Nanobody Changes Against a DUF2789 Domain-Containing Protein

The starting design is a nanobody that sets its CDR1 and CDR2 loops against an acidic patch of a DUF2789 domain-containing protein from Pseudomonadota, with CDR3 lying along neighbouring helices. Every structure and every verdict on binding here comes from computation, not measurement.

Target sequence: MEPVDHDMCELFAQLGLPSEPDAVRDFIRRHRPLASGVQLHEASLWTPAQAALLRDALQQDSDWAGVVDRLNAALHP

Starting nanobody: QVQLQESGGGLVQPGGSLRLSCTASESLDILNRLGWYRQISGKERELVARIRIKRDSIDYSDSVKGRFTITRDNTKNTVYLQMNSLKRGDTAVYYCNAFRSNGDRFEYIWGQGTQVTVSS

Predicted structure:
Amino acid sequence: MEPVDHDMCELFAQLGLPSEPDAVRDFIRRHRPLASGVQLHEASLWTPAQAALLRDALQQDSDWAGVVDRLNAALHP
Amino acid sequence: QVQLQESGGGLVQPGGSLRLSCTASESLDILNRLGWYRQISGKERELVARIRIKRDSIDYSDSVKGRFTITRDNTKNTVYLQMNSLKRGDTAVYYCNAFRSNGDRFEYIWGQGTQVTVSS
Repeated sequence: MEPVDHDMCELFAQLGLPSEPDAVRDFIRRHRPLASGVQLHEASLWTPAQAALLRDALQQDSDWAGVVDRLNAALHP
Repeated sequence: QVQLQESGGGLVQPGGSLRLSCTASESLDILNRLGWYRQISGKERELVARIRIKRDSIDYSDSVKGRFTITRDNTKNTVYLQMNSLKRGDTAVYYCNAFRSNGDRFEYIWGQGTQVTVSS
């Protein structure tokens, strides 16, 4: 897994999760892979607010969309 | 489902140019984003260039900015990547990638990849 960059740490902070690089890396390792066919925002690990943030970032193509794409790829290797 | 077909890869000398093409099986207007990733051997895929269709804006990775240009032709459902001033470090498999939001269902669509080799 590539080193965790600043944008990914900022996303985790926005999600209200531990956002230090080691914590982000551990989170991804712990939860990958998401079950086949499960959309990123549909995964049971998110609160409703977290799921909404992820869904809206992609749906609205916000400035967060790029880092959310990378989170999706990391959880769906 | 939208399908992507890449072409244009090949062998080129350092300093040379190539143009990649990626044709979608449907109108580009149904996509949110369309562009190119690459995978350098031994590394994970990385963004190269992407058009945000709805926002009408373009993202480039820092490593290619100023050397690569992404364009589209909506009448041909095609996106192009013009790669100039190629370096050995640009050697990779280049993948066309699209993202589509269809209601609450998000689709990531990948082409099969085309090899670009920069070697003297």

Numbering is sequential along each chain, not by an antibody scheme, and residues are the binder's unless marked as the target's. Arg33, Arg50 and Arg52 form salt bridges with the patch, made of target Asp61, Asp63 and Asp69. In CDR3, Phe99 and Phe106 meet target Leu58, Arg105 pairs with target Glu42, and Tyr108 hydrogen-bonds to target Asp69. Each candidate is made from the running best and compared with it.

1. What follows from Lys54→Arg/Glu107→Tyr, in CDR2 and CDR3, where neither residue has a steady target contact? The pair is expected to enhance affinity and becomes the running best. Arg54 grazes target Asp61, Tyr107 makes no lasting contact, and Asn32 gains a hydrogen bond to the backbone of target Gln59, while Arg33 and Tyr108 lose some packing. Shedding a negative charge may suit this acidic target, but neither change can be credited alone.

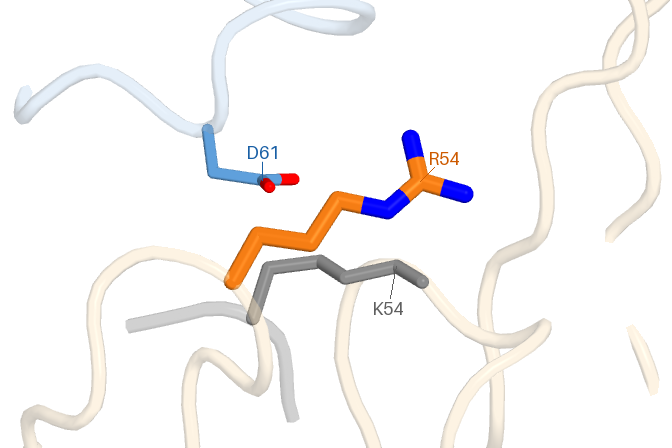
Lys54→Arg near target Asp61, with the old side chain gray, the new one orange and target residues blue. Throughout, dashed lines are the polar contacts of just the one model drawn; only those that persist from model to model count as bonds in the text.

2. Asn32 in CDR1 and Arg55 in CDR2 both rest against target Asp61 and hydrogen-bond to the nearby target backbone. How does Asn32→Tyr/Arg55→Asn fare? It is expected to reduce affinity, so the running best stays. Tyr32 leans on target Gln59 without the hydrogen bond, Asn55 loses steady contact, and Arg52 shifts its salt bridge from target Asp63 to Asp61. Asparagine is probably too short to replace arginine.

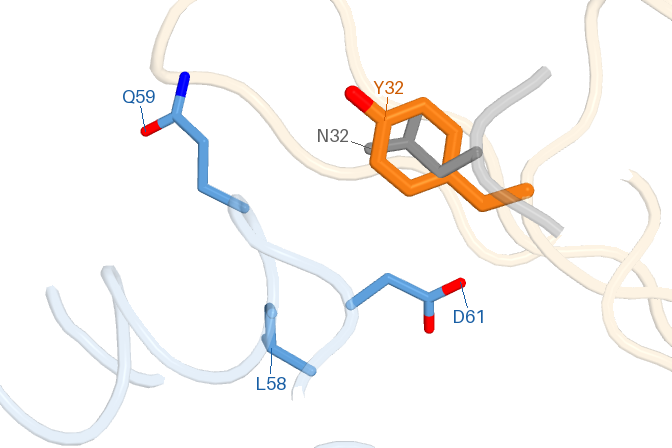
Asn32→Tyr with target Leu58, Gln59 and Asp61.

3. Arg33 in CDR1 bridges target Asp61 and Asp69, while Ser101 in CDR3 only brushes target Gln59. What does Arg33→Leu/Ser101→Thr do? A large drop in affinity is expected, and the candidate is set aside. It cannot be placed reliably on the target. Leucine offers the two carboxylates no charge, which seems a likelier cause than threonine's added methyl.

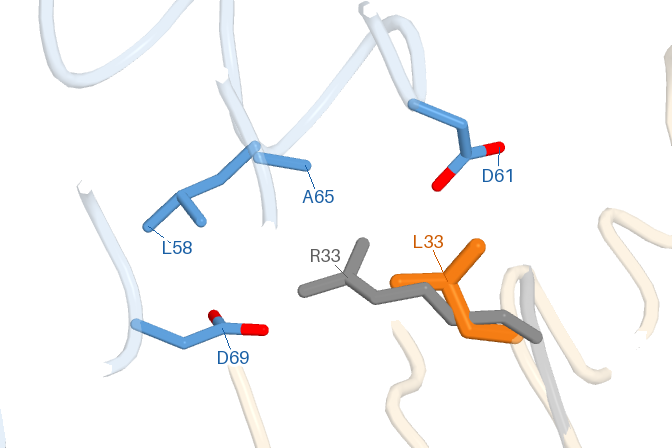
Arg33→Leu, laid onto the earlier design's pose, with target Leu58, Asp61, Ala65 and Asp69.

4. Phe106 sits among target His41, Arg55, Leu58 and Gln59, with its backbone bonded to target Gln39, and Tyr108 bonds to target Asp69. What about Phe106→Leu/Tyr108→Phe? These changes are expected to reduce affinity sharply and are dropped. No dependable binding geometry emerges. Losing either the broad ring at 106 or the hydroxyl at 108 could be responsible.

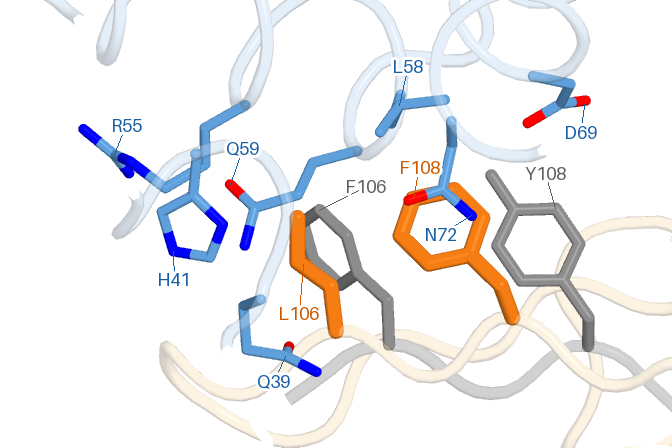
Phe106→Leu/Tyr108→Phe with target His41, Arg55, Leu58, Gln59 and Asp69.

5. Asp104 in CDR3 uses its backbone to hydrogen-bond to target Gln39 and His41, close to where Phe106 nestles. How does Asp104→Asn/Phe106→Val compare? Expected affinity falls steeply, and the running best is kept. The modelled placement is uncertain. Asparagine can make the same backbone bonds, so suspicion falls on valine, which fills much less space than phenylalanine.

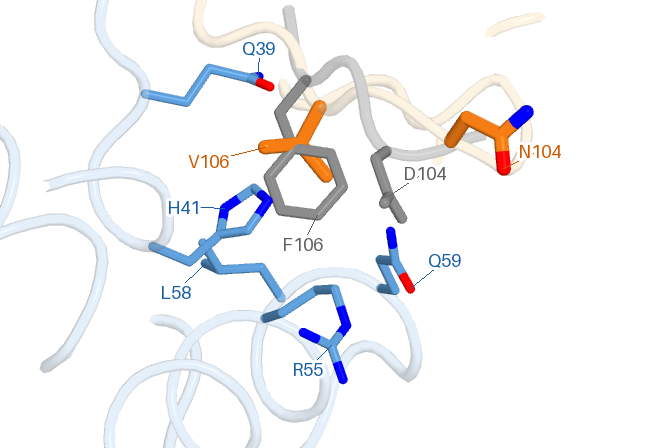
Asp104→Asn/Phe106→Val with target Gln39, His41, Arg55, Leu58 and Gln59.

6. Arg33 pairs with target Asp61 and Asp69, while Arg105 lies along target Gln39 and pairs with target Glu42. What comes of Arg33→Asn/Arg105→Gln? The candidate is expected to reduce affinity greatly and goes no further. Its position on the target is unresolved. Neutral amides can hydrogen-bond but cannot form salt bridges, so charge pairing is probably lost at two sites.

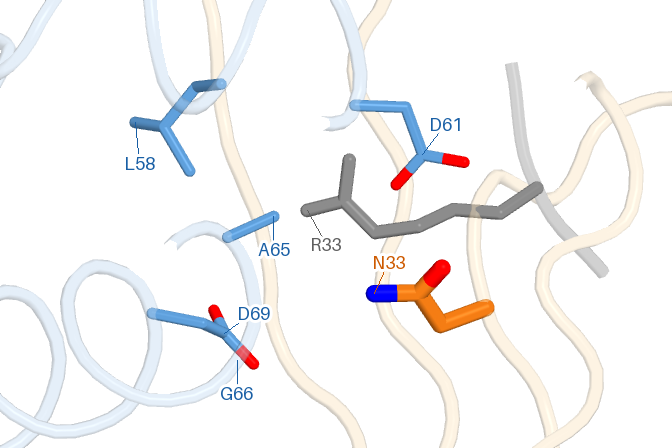
Arg33→Asn with target Asp61, Ala65, Gly66 and Asp69.

7. Arg55 bonds to the backbone of target Gln60 and Asp61, and Phe106 lies between target His41 and Leu58. Where does Arg55→Ser/Phe106→Ile lead? It leads to much lower expected affinity and is not kept. No trustworthy complex is modelled. Serine lacks arginine's reach, and isoleucine, though hydrophobic, may be a poor substitute for a flat ring.

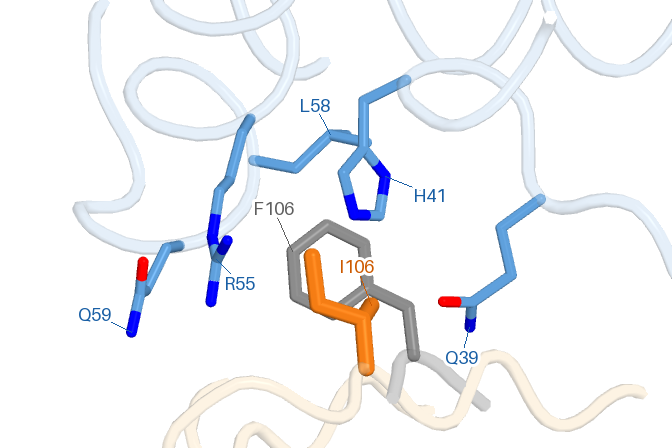
Phe106→Ile with target Gln39, His41, Arg55, Leu58 and Gln59.

8. Asp104 and Phe106 both contact target Gln39 and His41. What happens with Asp104→Tyr/Phe106→Tyr? This is expected to reduce affinity, though less severely than the earlier candidates that alter Phe106, and the running best stands. The binding arrangement is again unclear. Keeping a ring at 106 may soften the loss, while its hydroxyl or the bulk at 104 may fit poorly.

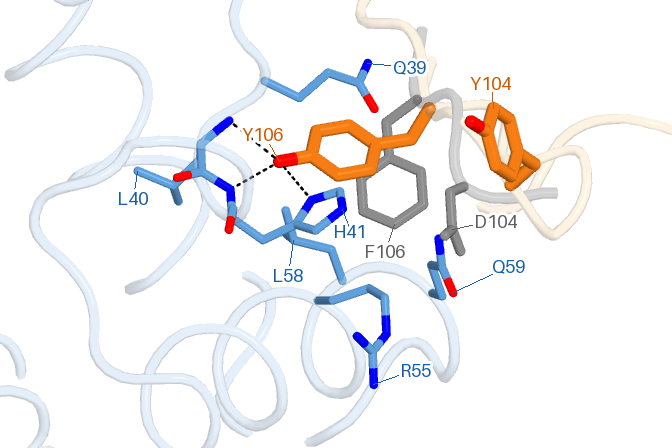
Asp104→Tyr/Phe106→Tyr with target Gln39, Leu40, His41, Arg55 and Leu58.

9. Arg52 in CDR2 bonds to the backbone of target Asp61 and pairs with target Asp63, while Tyr108 rests on target Asp69. What is the effect of Arg52→Phe/Tyr108→Arg? A large loss of affinity is expected, so neither change is retained. The candidate finds no convincing fit. Arginine at 108 might seem suited to an aspartate, but any benefit apparently fails to offset losing the ring there and the charge at 52.

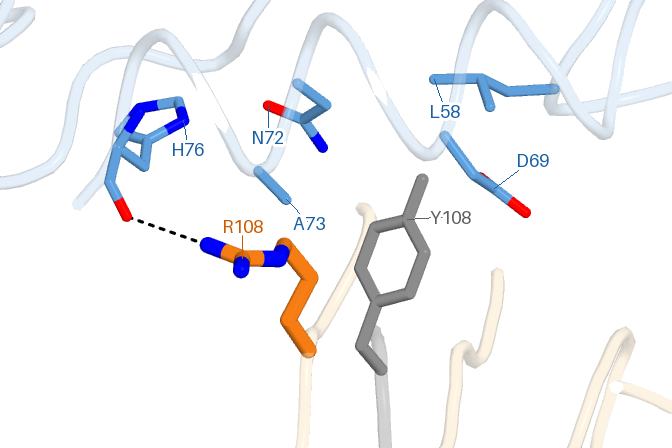
Tyr108→Arg with target Leu58, Asp69, Asn72, Ala73 and His76.

10. Asp104 holds target Gln39 and His41 through its backbone, and Tyr108 holds target Asp69 through a hydrogen bond and packing. How does Asp104→Glu/Tyr108→Leu do? It is expected to reduce affinity substantially and is discarded. Its contacts cannot be read reliably. Leucine has no hydroxyl for the aspartate, a plausible cause, although the longer acid at 104 may contribute.

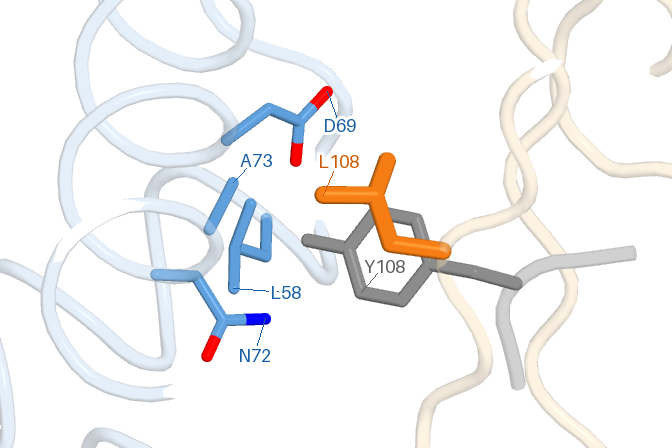
Tyr108→Leu with target Leu58, Asp69, Asn72 and Ala73.

11. Arg33 spans target Asp61 and Asp69, and Phe106 meets the helical surface around target Leu58. What should Arg33→Ile/Phe106→Val bring? Expected affinity is far lower, leaving the running best in place. The model settles on no clear orientation. Two branched hydrocarbon side chains probably supply neither the charge nor the broad contact of the originals.

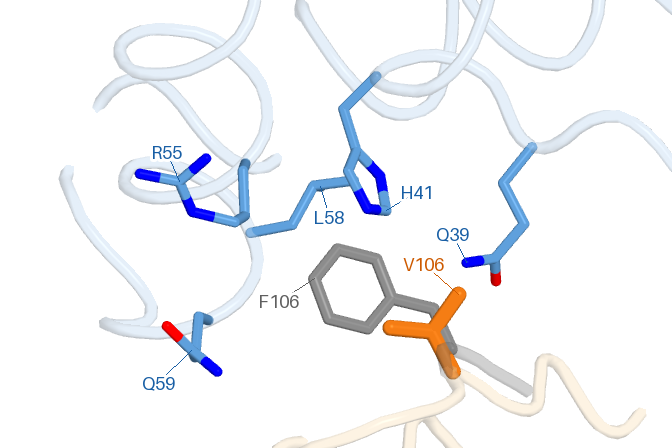
Phe106→Val, laid onto the earlier design's pose, with target His41, Arg55, Leu58 and Gln59.

12. Phe99 in CDR3 presses against target Leu58, near the salt bridges of Arg33. What results from Arg33→Lys/Phe99→Ser? Together they are expected to reduce affinity markedly, and both are left behind. The complex is poorly defined. Lysine keeps the charge but may span two carboxylates less well than arginine's forked tip, and serine gives up hydrophobic bulk. Either could explain the loss.

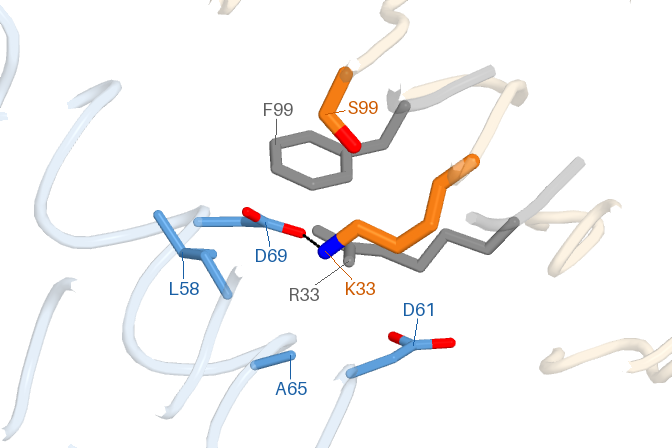
Arg33→Lys/Phe99→Ser with target Leu58, Asp61, Ala65 and Asp69.

13. In the running best, Arg50 in CDR2 only skims target Gly66 and Asp69, while Phe106 lies against target His41 and Leu58. How does Arg50→Lys/Phe106→Val turn out? It is expected to bind far more weakly and is passed over. No reliable placement is found. Valine at 106 now accompanies a large loss even beside a conservative change, which points toward the missing ring.

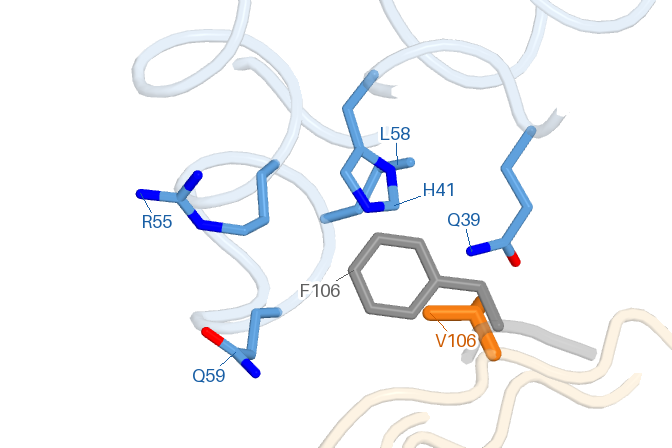
Phe106→Val, overlaid on the earlier design's pose, with target Gln39, His41, Leu58 and Gln59.

14. Arg55 bonds to the backbone of target Gln60 and Asp61, and the backbone of Gly103 in CDR3 bonds to target Gln59. What about Arg55→Leu/Gly103→Asp? The pair is expected to reduce affinity and is not adopted. Leu55 only grazes its former partners, Asp103 has no steady contact, and Asn32 and Asp104 each lose a hydrogen bond. Leucine's side chain cannot donate hydrogen bonds, and aspartate may disturb the loop.

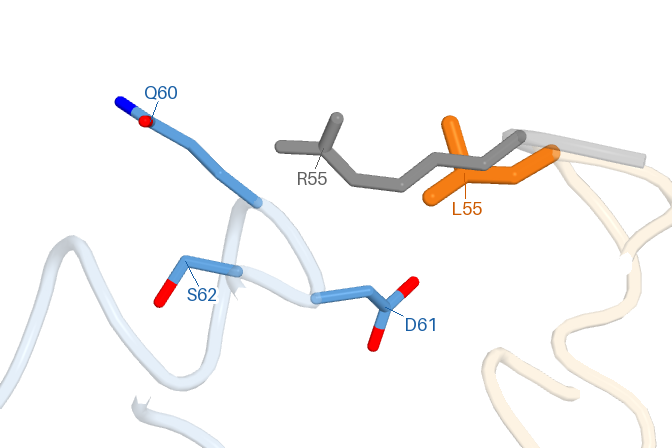
Arg55→Leu with target Gln60, Asp61 and Ser62.

15. Asn32 touches target Asp61 and bonds to the backbone of target Gln59, while Asp104 makes backbone bonds to target Gln39 and His41. What does Asn32→Ile/Asp104→Asn yield? It is expected to enhance affinity greatly and becomes the running best. Ile32 still rests on target Asp61. Asn104 loses the bond to target Gln39 but adds packing and another hydrogen bond with target His41. Arg54 and Ser101 gain bonds to target Gln59 as Gly103 loses its own, and Arg52 trades its salt bridge to target Asp63 for one to Asp61. A neutral amide may sit better than an acid near target Glu42, though the two changes cannot be separated. The result also suggests that valine drove the loss in candidate 5.

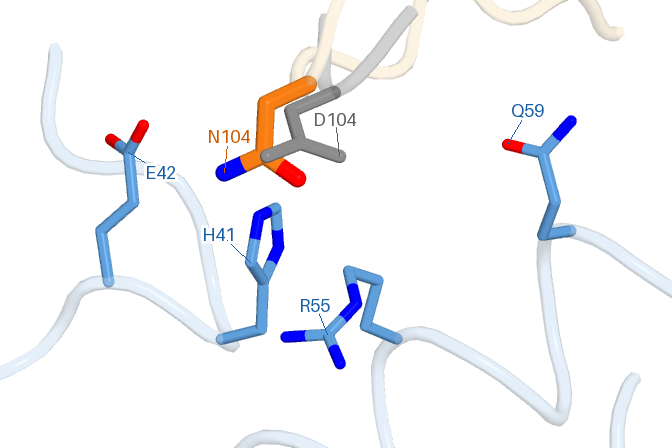
Asp104→Asn with target His41, Glu42, Arg55 and Gln59.

16. Phe99 covers target Leu58, and Tyr108 bonds to target Asp69. What follows from Phe99→Pro/Tyr108→Asn? A steep fall in affinity is expected, so the running best is unchanged. The binding mode is left in doubt. Both rings are gone, proline may distort the base of CDR3, and asparagine may not reach the aspartate.

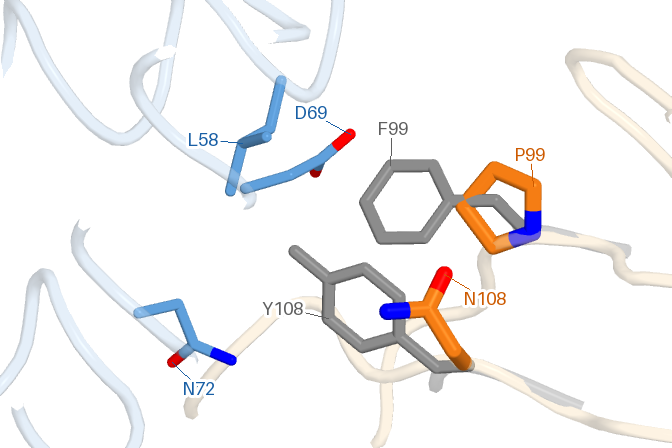
Phe99→Pro/Tyr108→Asn, laid onto the earlier design's pose, with target Leu58, Asp69 and Asn72.

The best design overall is candidate 15, carrying Asn32→Ile/Lys54→Arg/Asp104→Asn/Glu107→Tyr. Its expected affinity is far above that of the start, with moderate confidence in the modelled interface.

Final nanobody: QVQLQESGGGLVQPGGSLRLSCTASESLDILIRLGWYRQISGKERELVARIRIRRDSIDYSDSVKGRFTITRDNTKNTVYLQMNSLKRGDTAVYYCNAFRSNGNRFYYIWGQGTQVTVSS

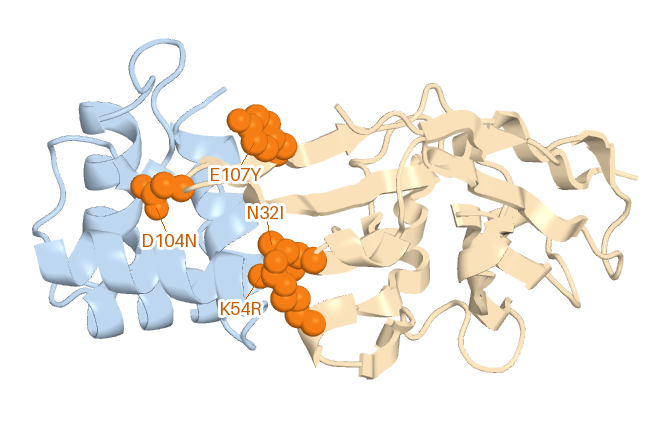
The final complex, with the target pale blue, the binder pale orange and side chains that differ from the start as orange spheres.

Because changes came in pairs, the preferences at single positions are inferences. The predictions favor long, positive side chains facing the target's acids: Arg33 between target Asp61 and Asp69, Arg52 and Arg55 at the target's Asp61 loop, and Arg105 beside target Glu42. They favor aromatic rings in CDR3, with Phe99 and Phe106 against target Leu58 and Tyr108 bonding to target Asp69. They also favor a neutral amide at 104 against target His41, together with Ile32, and Arg54 together with Tyr107. They weigh against shortening or neutralizing the interface arginines, replacing the rings at 99, 106 and 108 with non-aromatic side chains, and probably even adding a hydroxyl at 106 or removing the one at 108.